Fitting a nanobody to a nuclear transport factor 2 family protein

The site on this target, a nuclear transport factor 2 family protein from Gammaproteobacteria, posed a problem of mixed chemistry. Its helices, strands and loops set aromatic and aliphatic side chains among glutamate and arginines, so a binder had to cover greasy surface without stranding charged groups away from water. Every structure and effect on binding described here was computed, and none was measured.

Target sequence: MNDSKKLEHFLHVQVEHWNKGDKEGFLGCYRDIAENGLDIEYVGYPKADPWVTLNAMWDQEREKIRIDILAAIVSGNEAACHHRNNRTTGEPATHTIELYKFENGHLSARYFIGR

Starting nanobody: QVQLAETGGGLVQPGGARTLSCAASESLPPFFVVGWYRQAPGKPRELVAEIEGDEEADYGDSLKGRFTISRDNAANTVNLQMNNLAPEDTALYYCNAGQIGFFGFLDYWGQGTQVTVSS

Residues are numbered sequentially along each chain, without an antibody numbering scheme. The nanobody initially engaged through its third binding loop, CDR3: Ile100 lay against the target's Tyr45, Phe102 and Phe103 covered a largely hydrophobic patch around its Met57, and Phe105 met its Gly114 and Arg115. Each round altered the parent sequence, meaning the highest-ranked nanobody up to that point.

Round 1. Valine in place of Gln99, with leucine in place of both Phe103 and Phe105, all in CDR3, ranked worse than the parent. Gln99 had made no lasting contact, but Phe103 had nestled among the target's Trp18, Met57, Ile65 and Ile67, and Phe105 had shared a backbone hydrogen bond with its Gly114. The variant could not be placed reliably, so no single cause could be identified.

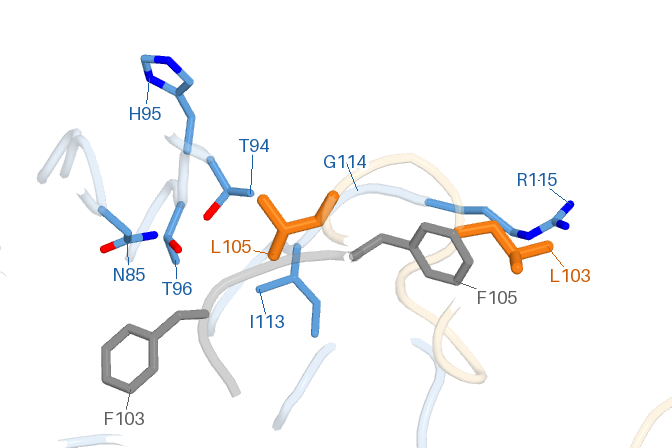
Leucine in place of Phe103 and Phe105, laid onto the parent's pose near target Asn85, Thr94 and Arg115, with old side chains gray, new ones orange and target residues blue. Dashes in these pictures mark polar contacts in a single prediction; the text goes by what most predictions agree on, which may be fewer bonds.

Round 2. Leucine in place of both Phe102 and Phe105 was predicted to be deleterious. Phe102 had spread across the target's Tyr42, Ala56, Met57 and Glu61. Leucine is greasy but lacks a broad, flat face, which may have mattered at either position, although the modelled complex was too uncertain to tell.

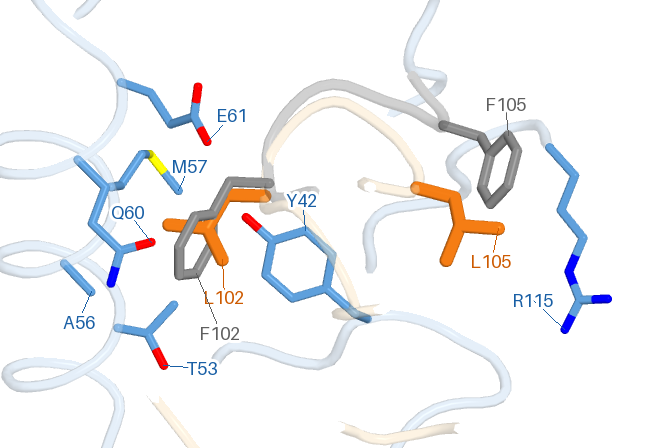
Leucine in place of Phe102 and Phe105, with target Tyr42, Met57, Glu61 and Arg115.

Round 3. With tryptophan in place of Glu50 in CDR2 and valine in place of Phe103, the design scored below the parent. Glu50 had not engaged the target, and no dependable arrangement emerged for the variant. Short, branched valine may have underfilled the hydrophobic patch, or the bulky tryptophan may have disturbed the nanobody's loops.

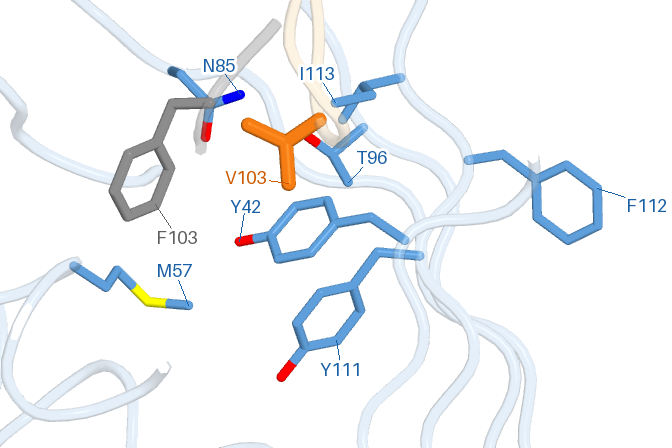
Valine in place of Phe103, laid onto the parent's pose near target Met57, Asn85 and Thr96.

Round 4. Aspartate in place of Leu28 in CDR1, together with leucine in place of Phe103, ranked better, and both were carried forward. Position 28 stayed clear of the target. Leu103 still reached the target's Trp18, Met57 and Ile65 and kept backbone hydrogen bonds to its Asn85 and Thr94, so the patch did not appear to require a ring. The nanobody's Phe102 added contact with target Thr53, while Phe105 lost its bond to Gly114. The two substitutions' contributions could not be separated.

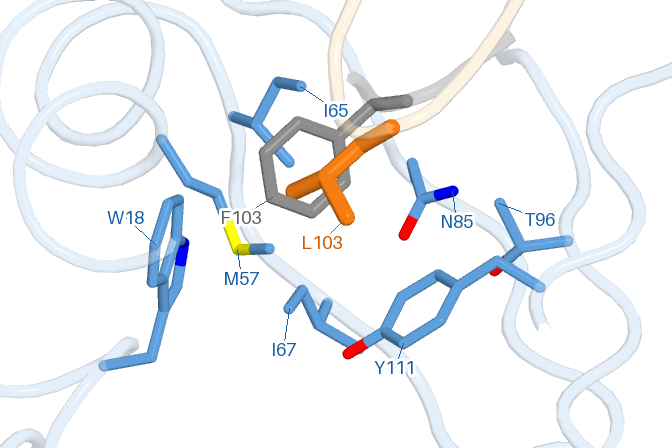
Leucine in place of Phe103, with target Trp18, Met57, Ile65 and Asn85.

Round 5. Tyrosine in place of Gly53 in CDR2 and leucine in place of Phe105 scored far below the parent. Gly53 had had no regular partner, whereas Phe105 had rested against the target's Arg115, whose flat, charged end suits an aromatic neighbour. Without a trustworthy model of the complex, either substitution could have been responsible.

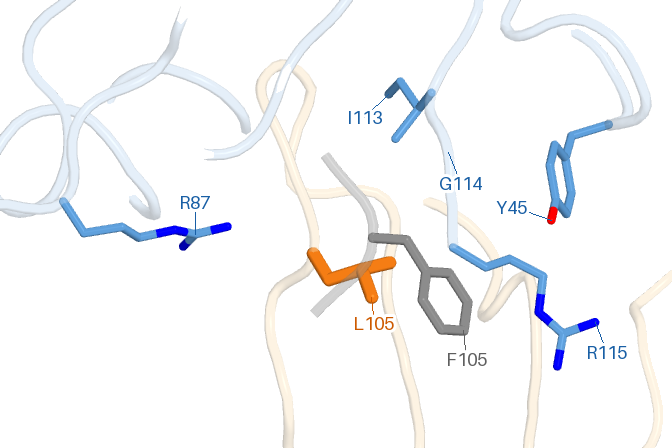
Leucine in place of Phe105, with target Ile113, Gly114 and Arg115.

Round 6. Isoleucine in place of Phe102, combined with tyrosine in place of Phe105, ranked far worse. The first removed a ring from the target's helical surface at Thr53, Ala56 and Met57; the second added a hydroxyl near its Arg115. The variant's position was unresolved, leaving lost surface coverage and an awkward polar group as possible explanations.

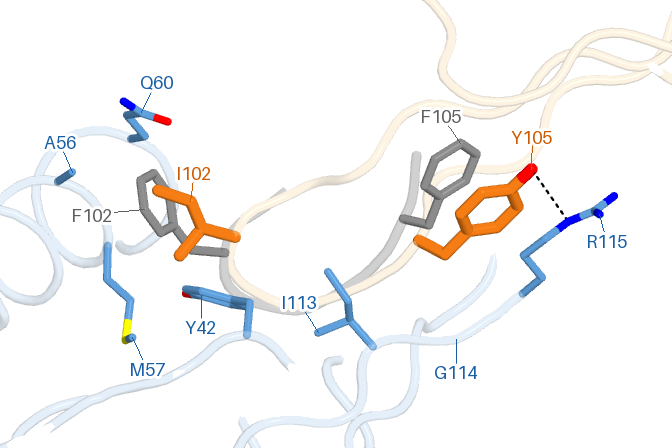
Isoleucine in place of Phe102 and tyrosine in place of Phe105, with target Tyr42, Met57 and Arg115.

Round 7. Leucine in place of Gly101, serine in place of Gly104 and glutamate in place of Asp107, all in CDR3, were together predicted to be beneficial and joined the parent sequence. The glycines had only grazed the target. Leu101 now leaned on its Glu61 and Ser104 hydrogen-bonded to its Arg87, while Glu107 remained uninvolved. Ile100 also reached the target's Tyr42 and Ile113, though Phe102 gave up some contacts. Replacing flexible glycines plausibly steadied the loop as well as filling space.

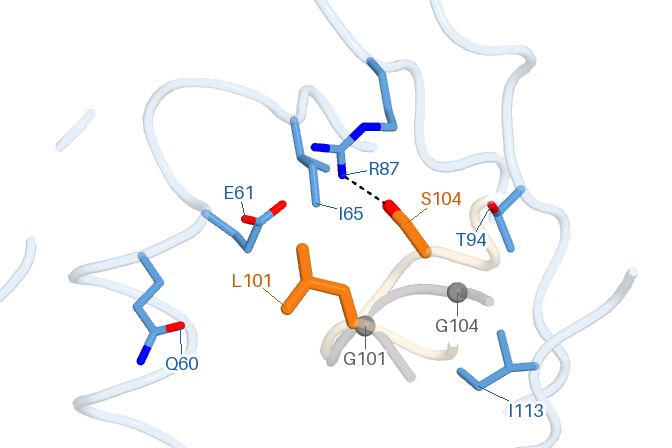
Leucine in place of Gly101 and serine in place of Gly104, with target Glu61, Arg87 and Thr94.

Round 8. A variant with threonine in place of Glu52 in CDR2 and valine in place of Gln99 ranked worse. Glu52 had formed a salt bridge with the target's Arg115, which neutral threonine could not replace, and Val99 merely brushed its Tyr45. The lost charge pair was a plausible cost, as were the backbone hydrogen bonds lost from Phe102 to target Tyr42 and from Leu103 to target Asn85.

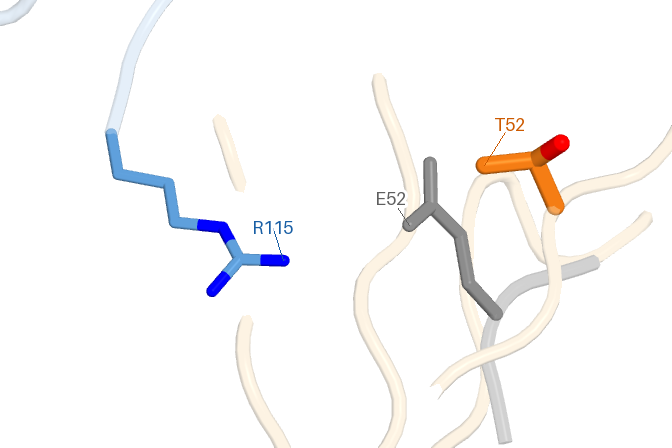
Threonine in place of Glu52, with target Arg115.

Round 9. Methionine in place of Phe32 in CDR1, alongside isoleucine in place of Phe102, was predicted to be strongly deleterious. Met32 kept contact with the target's Tyr45 and added Gly44. Ile102 held the backbone bond to target Tyr42 but no longer reached Ala56 or Gln60, suggesting that it covered the helix less well than the ring had.

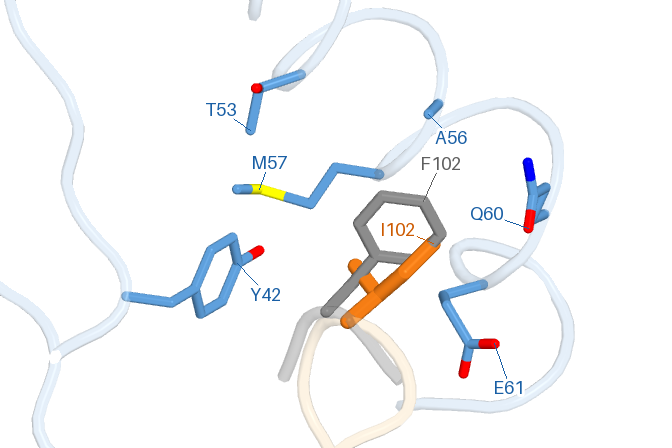
Isoleucine in place of Phe102, with target Tyr42, Ala56, Met57 and Gln60.

Round 10. Isoleucine in place of Phe102 and arginine in place of Ser104 scored far below the parent. This time Ile102 retained all the ring's partners, so lost reach could not be the whole story at that position. Arg104 replaced a hydrogen bond to the target's Arg87 with a nearby positive charge, a likely repulsion, and Leu103 slipped away from target Trp18.

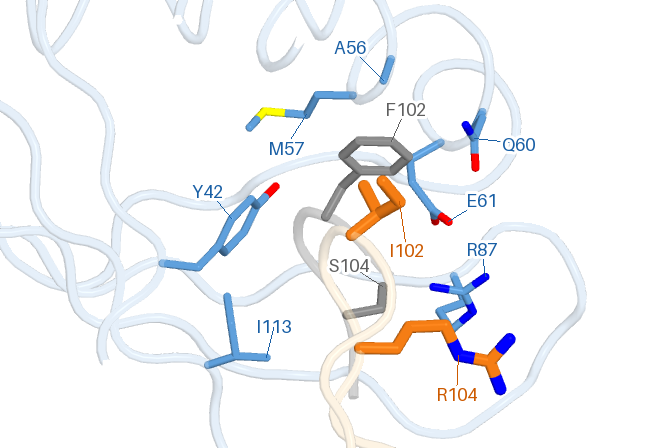
Isoleucine in place of Phe102 and arginine in place of Ser104, with target Met57, Glu61 and Arg87.

Round 11. Alanine in place of Phe32 and tyrosine in place of Gly53 scored above the parent, and both were kept. Ala32 largely released the target's Tyr45, and Tyr53 took over that contact. The smaller residue may have made room for the new ring, which had fared badly in round 5 with different companions. The salt bridge to target Arg115 also passed from the nanobody's Glu52 to its Glu107.

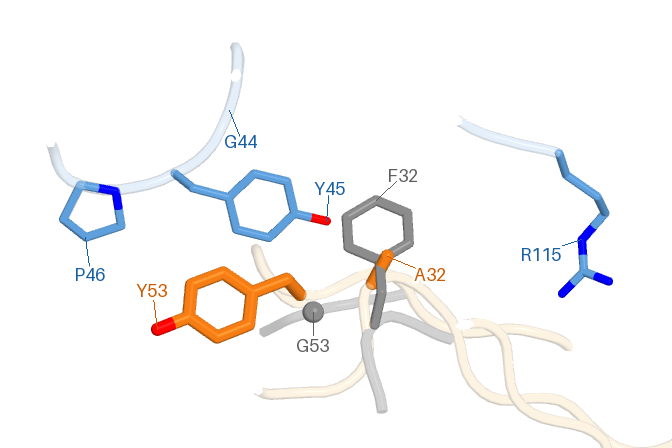
Alanine in place of Phe32 and tyrosine in place of Gly53, with target Tyr45, Pro46 and Arg115.

Round 12. Isoleucine in place of Pro30 in CDR1, paired with aspartate in place of Gly98 in CDR3, ranked better and gave the next parent. Pro30 had stood apart from the target and Gly98 had only skimmed it. Ile30 now lay against its Tyr45, Asp98 formed a salt bridge with its Arg115, and Tyr53 extended onto its Pro46. Matching a greasy side chain to a ring and an acid to a base could each have helped.

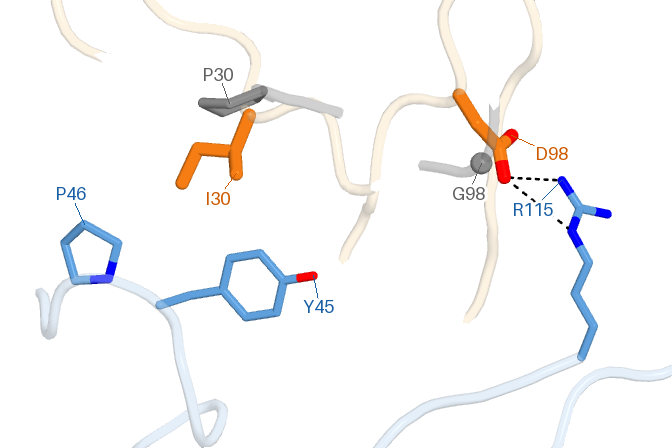
Isoleucine in place of Pro30 and aspartate in place of Gly98, with target Tyr45, Pro46 and Arg115.

Round 13. Asparagine in place of Asp54 in CDR2, with leucine in place of Phe105, was predicted to be deleterious. Position 54 stayed out of the interface. Phe105 had by now settled across the target's Thr94, Ile113, Gly114 and Arg115. Leu105 lost Thr94, and its backbone hydrogen bond moved from target Arg87 to Arg115. Phe102 also left target Tyr42, hinting at a wider shift of the loop.

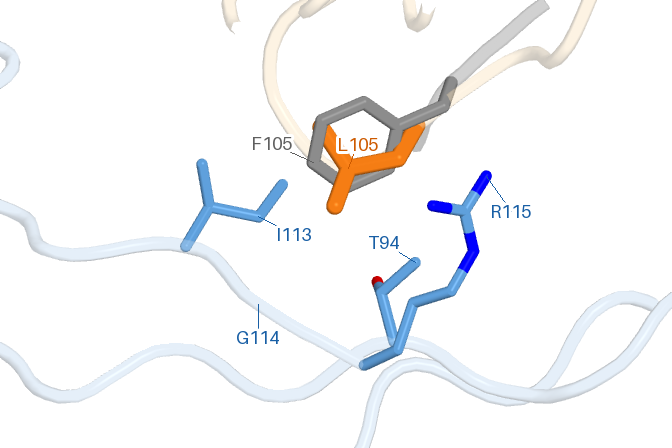
Leucine in place of Phe105, with target Thr94, Ile113, Gly114 and Arg115.

Round 14. Asparagine in place of Asp54, arginine in place of Glu56 and leucine in place of Phe105 together ranked worse. Neither CDR2 position engaged the target, and Leu105 sat as in the previous round, again missing target Thr94. Making CDR2 more positive evidently offered no rescue.

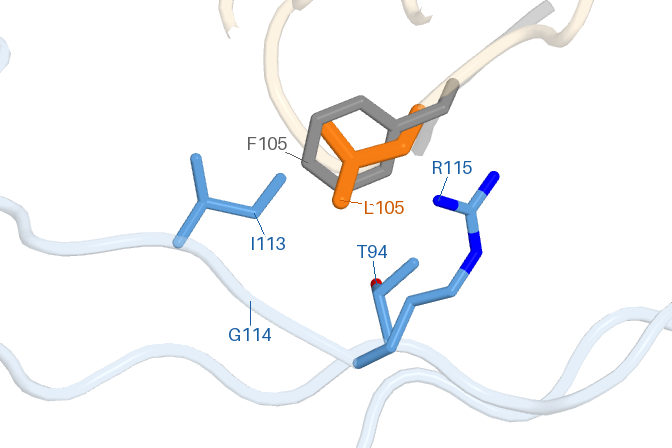
Leucine in place of Phe105, beside target Thr94, Ile113 and Arg115.

Round 15. Glycine in place of Pro29 in CDR1, plus leucine in place of Phe105, was predicted to be about neutral, and the parent was retained. Leu105 kept the target's Gly114 and Arg115 and made a backbone bond to its Thr94. Gly29 found no partner, but neighbouring Asp28 gained a hydrogen bond to target Gln60. A more flexible CDR1 may have offset any cost of losing the ring.

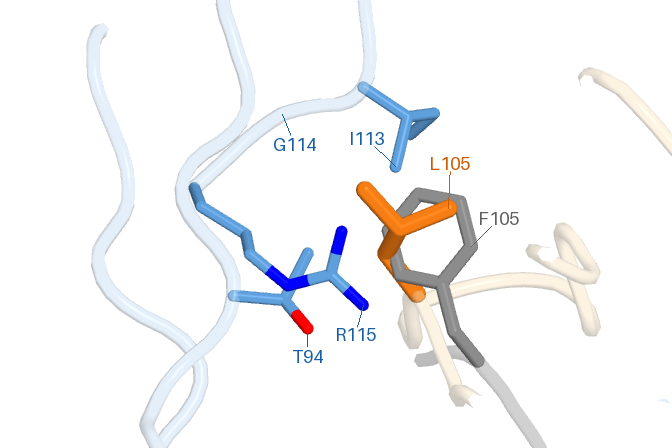
Leucine in place of Phe105, near target Thr94, Gly114 and Arg115.

Round 16. With aspartate in place of Glu52, valine in place of Gln99 and leucine in place of Phe105, the nanobody scored below its parent. Positions 52 and 99 made no lasting contact before or after, and Phe102 lost the target's Tyr42 and Thr53. Since Leu105 had the same partners as in the neutral round 15, its contacts alone did not explain the decline.

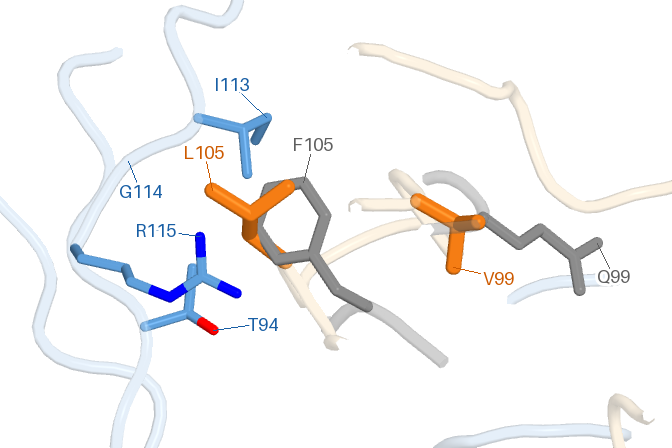
Leucine in place of Phe105 and valine in place of Gln99, with target Thr94, Ile113 and Arg115.

Round 17. Glycine in place of Glu55 in CDR2 and leucine in place of Phe105 ranked far worse. Position 55 faced no target residue, and Leu105 sat as in round 13. However, Asp98 lost its salt bridge to the target's Arg115 and Leu101 left its Glu61. The broken charge pair may have deepened the fall, perhaps because glycine loosened the neighbouring loop.

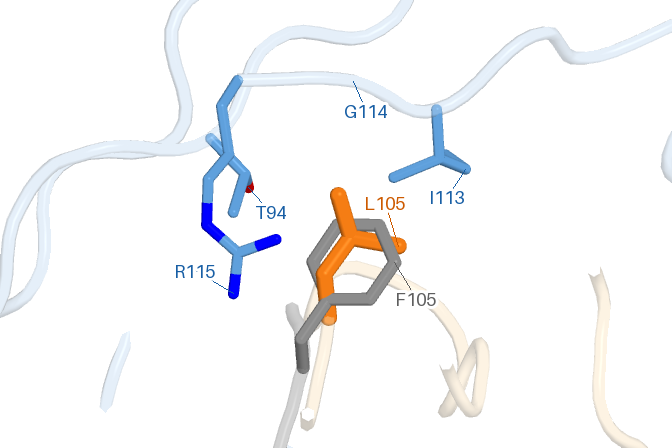
Leucine in place of Phe105, against target Ile113, Gly114 and Arg115.

Round 18. Tryptophan in place of Tyr53, valine in place of Leu103 and leucine in place of Phe105 were jointly predicted to be strongly deleterious. The old side chains had covered the target's Tyr45 and Pro46, its Trp18 patch and its strand at Ile113, respectively. No reliable complex emerged, though the result agreed with round 3 in suggesting that valine was too short at position 103.

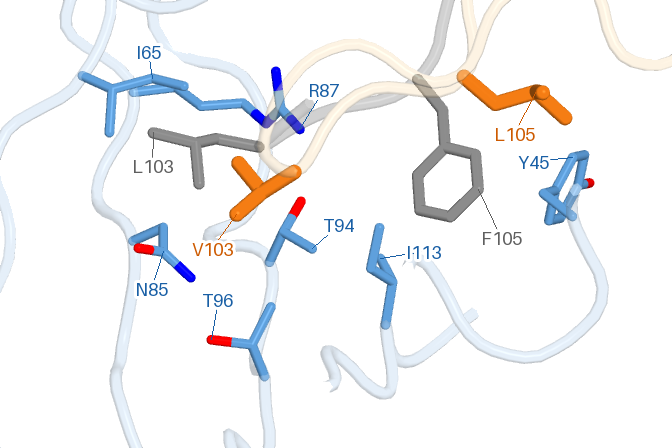
Valine in place of Leu103 and leucine in place of Phe105, with target Ile65, Asn85, Thr94 and Ile113.

Round 19. Arginine in place of Glu56, accompanied by leucine in place of Phe105, scored below the parent. Arg56 did not engage the target. Leu105 stayed against its Ile113, Gly114 and Arg115 but lost Thr94 and the backbone bond to Arg87, again suggesting a less complete fit than the ring had given.

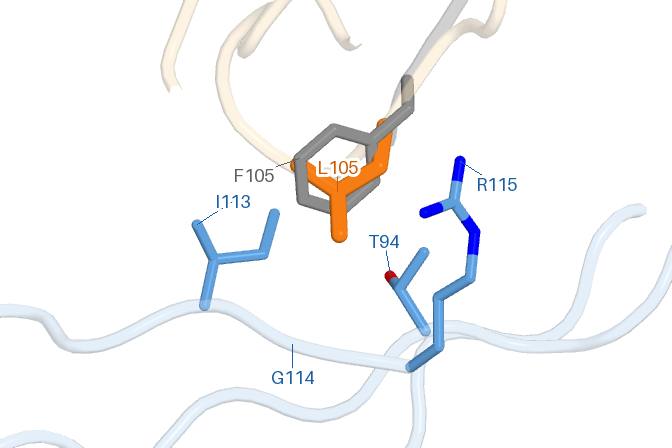
Leucine in place of Phe105, alongside target Thr94, Ile113 and Gly114.

The best design overall came from round 12. It ranked far better than the start and had a confidently predicted interface, carrying Asp28, Ile30, Ala32, Tyr53, Asp98, Leu101, Leu103, Ser104 and Glu107.

Final nanobody: QVQLAETGGGLVQPGGARTLSCAASESDPIFAVVGWYRQAPGKPRELVAEIEYDEEADYGDSLKGRFTISRDNAANTVNLQMNNLAPEDTALYYCNADQILFLSFLEYWGQGTQVTVSS

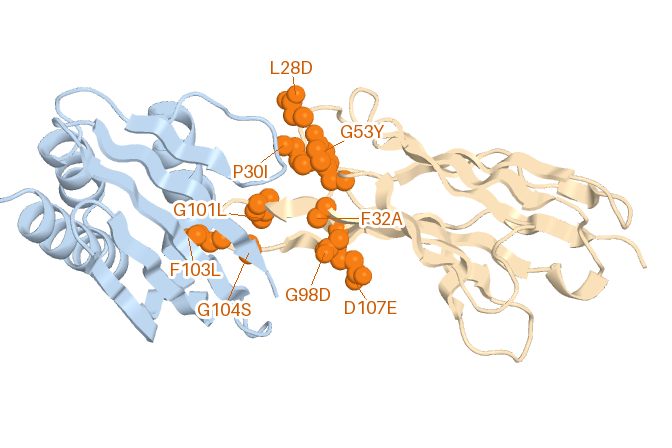
The whole final complex, with the target pale blue, the nanobody pale orange and side chains that differ from the start as orange spheres.

The predictions favored a hydrophobic CDR3 anchored by backbone hydrogen bonds. Its core was phenylalanine at 102 against the target's Tyr42 and the helix around Met57, leucine at 103 beside Trp18 and Ile65, and phenylalanine at 105 across Thr94, Ile113 and Arg115. Around these they favored aliphatic residues at 100 and 101, and a small polar serine at 104, which finally hydrogen-bonded to target Glu61. At the edges, an acid at 98 paired with target Arg115, while isoleucine at 30 and tyrosine at 53 covered target Tyr45, with a small residue at 32.

The predictions disfavored aliphatic replacements at the nanobody's position 102, valine at 99 or 103, and positive charge at 104 near the target's Arg87. Variants with leucine at 105 at best broke even. Because substitutions always came in groups, these preferences remained inferences from combinations.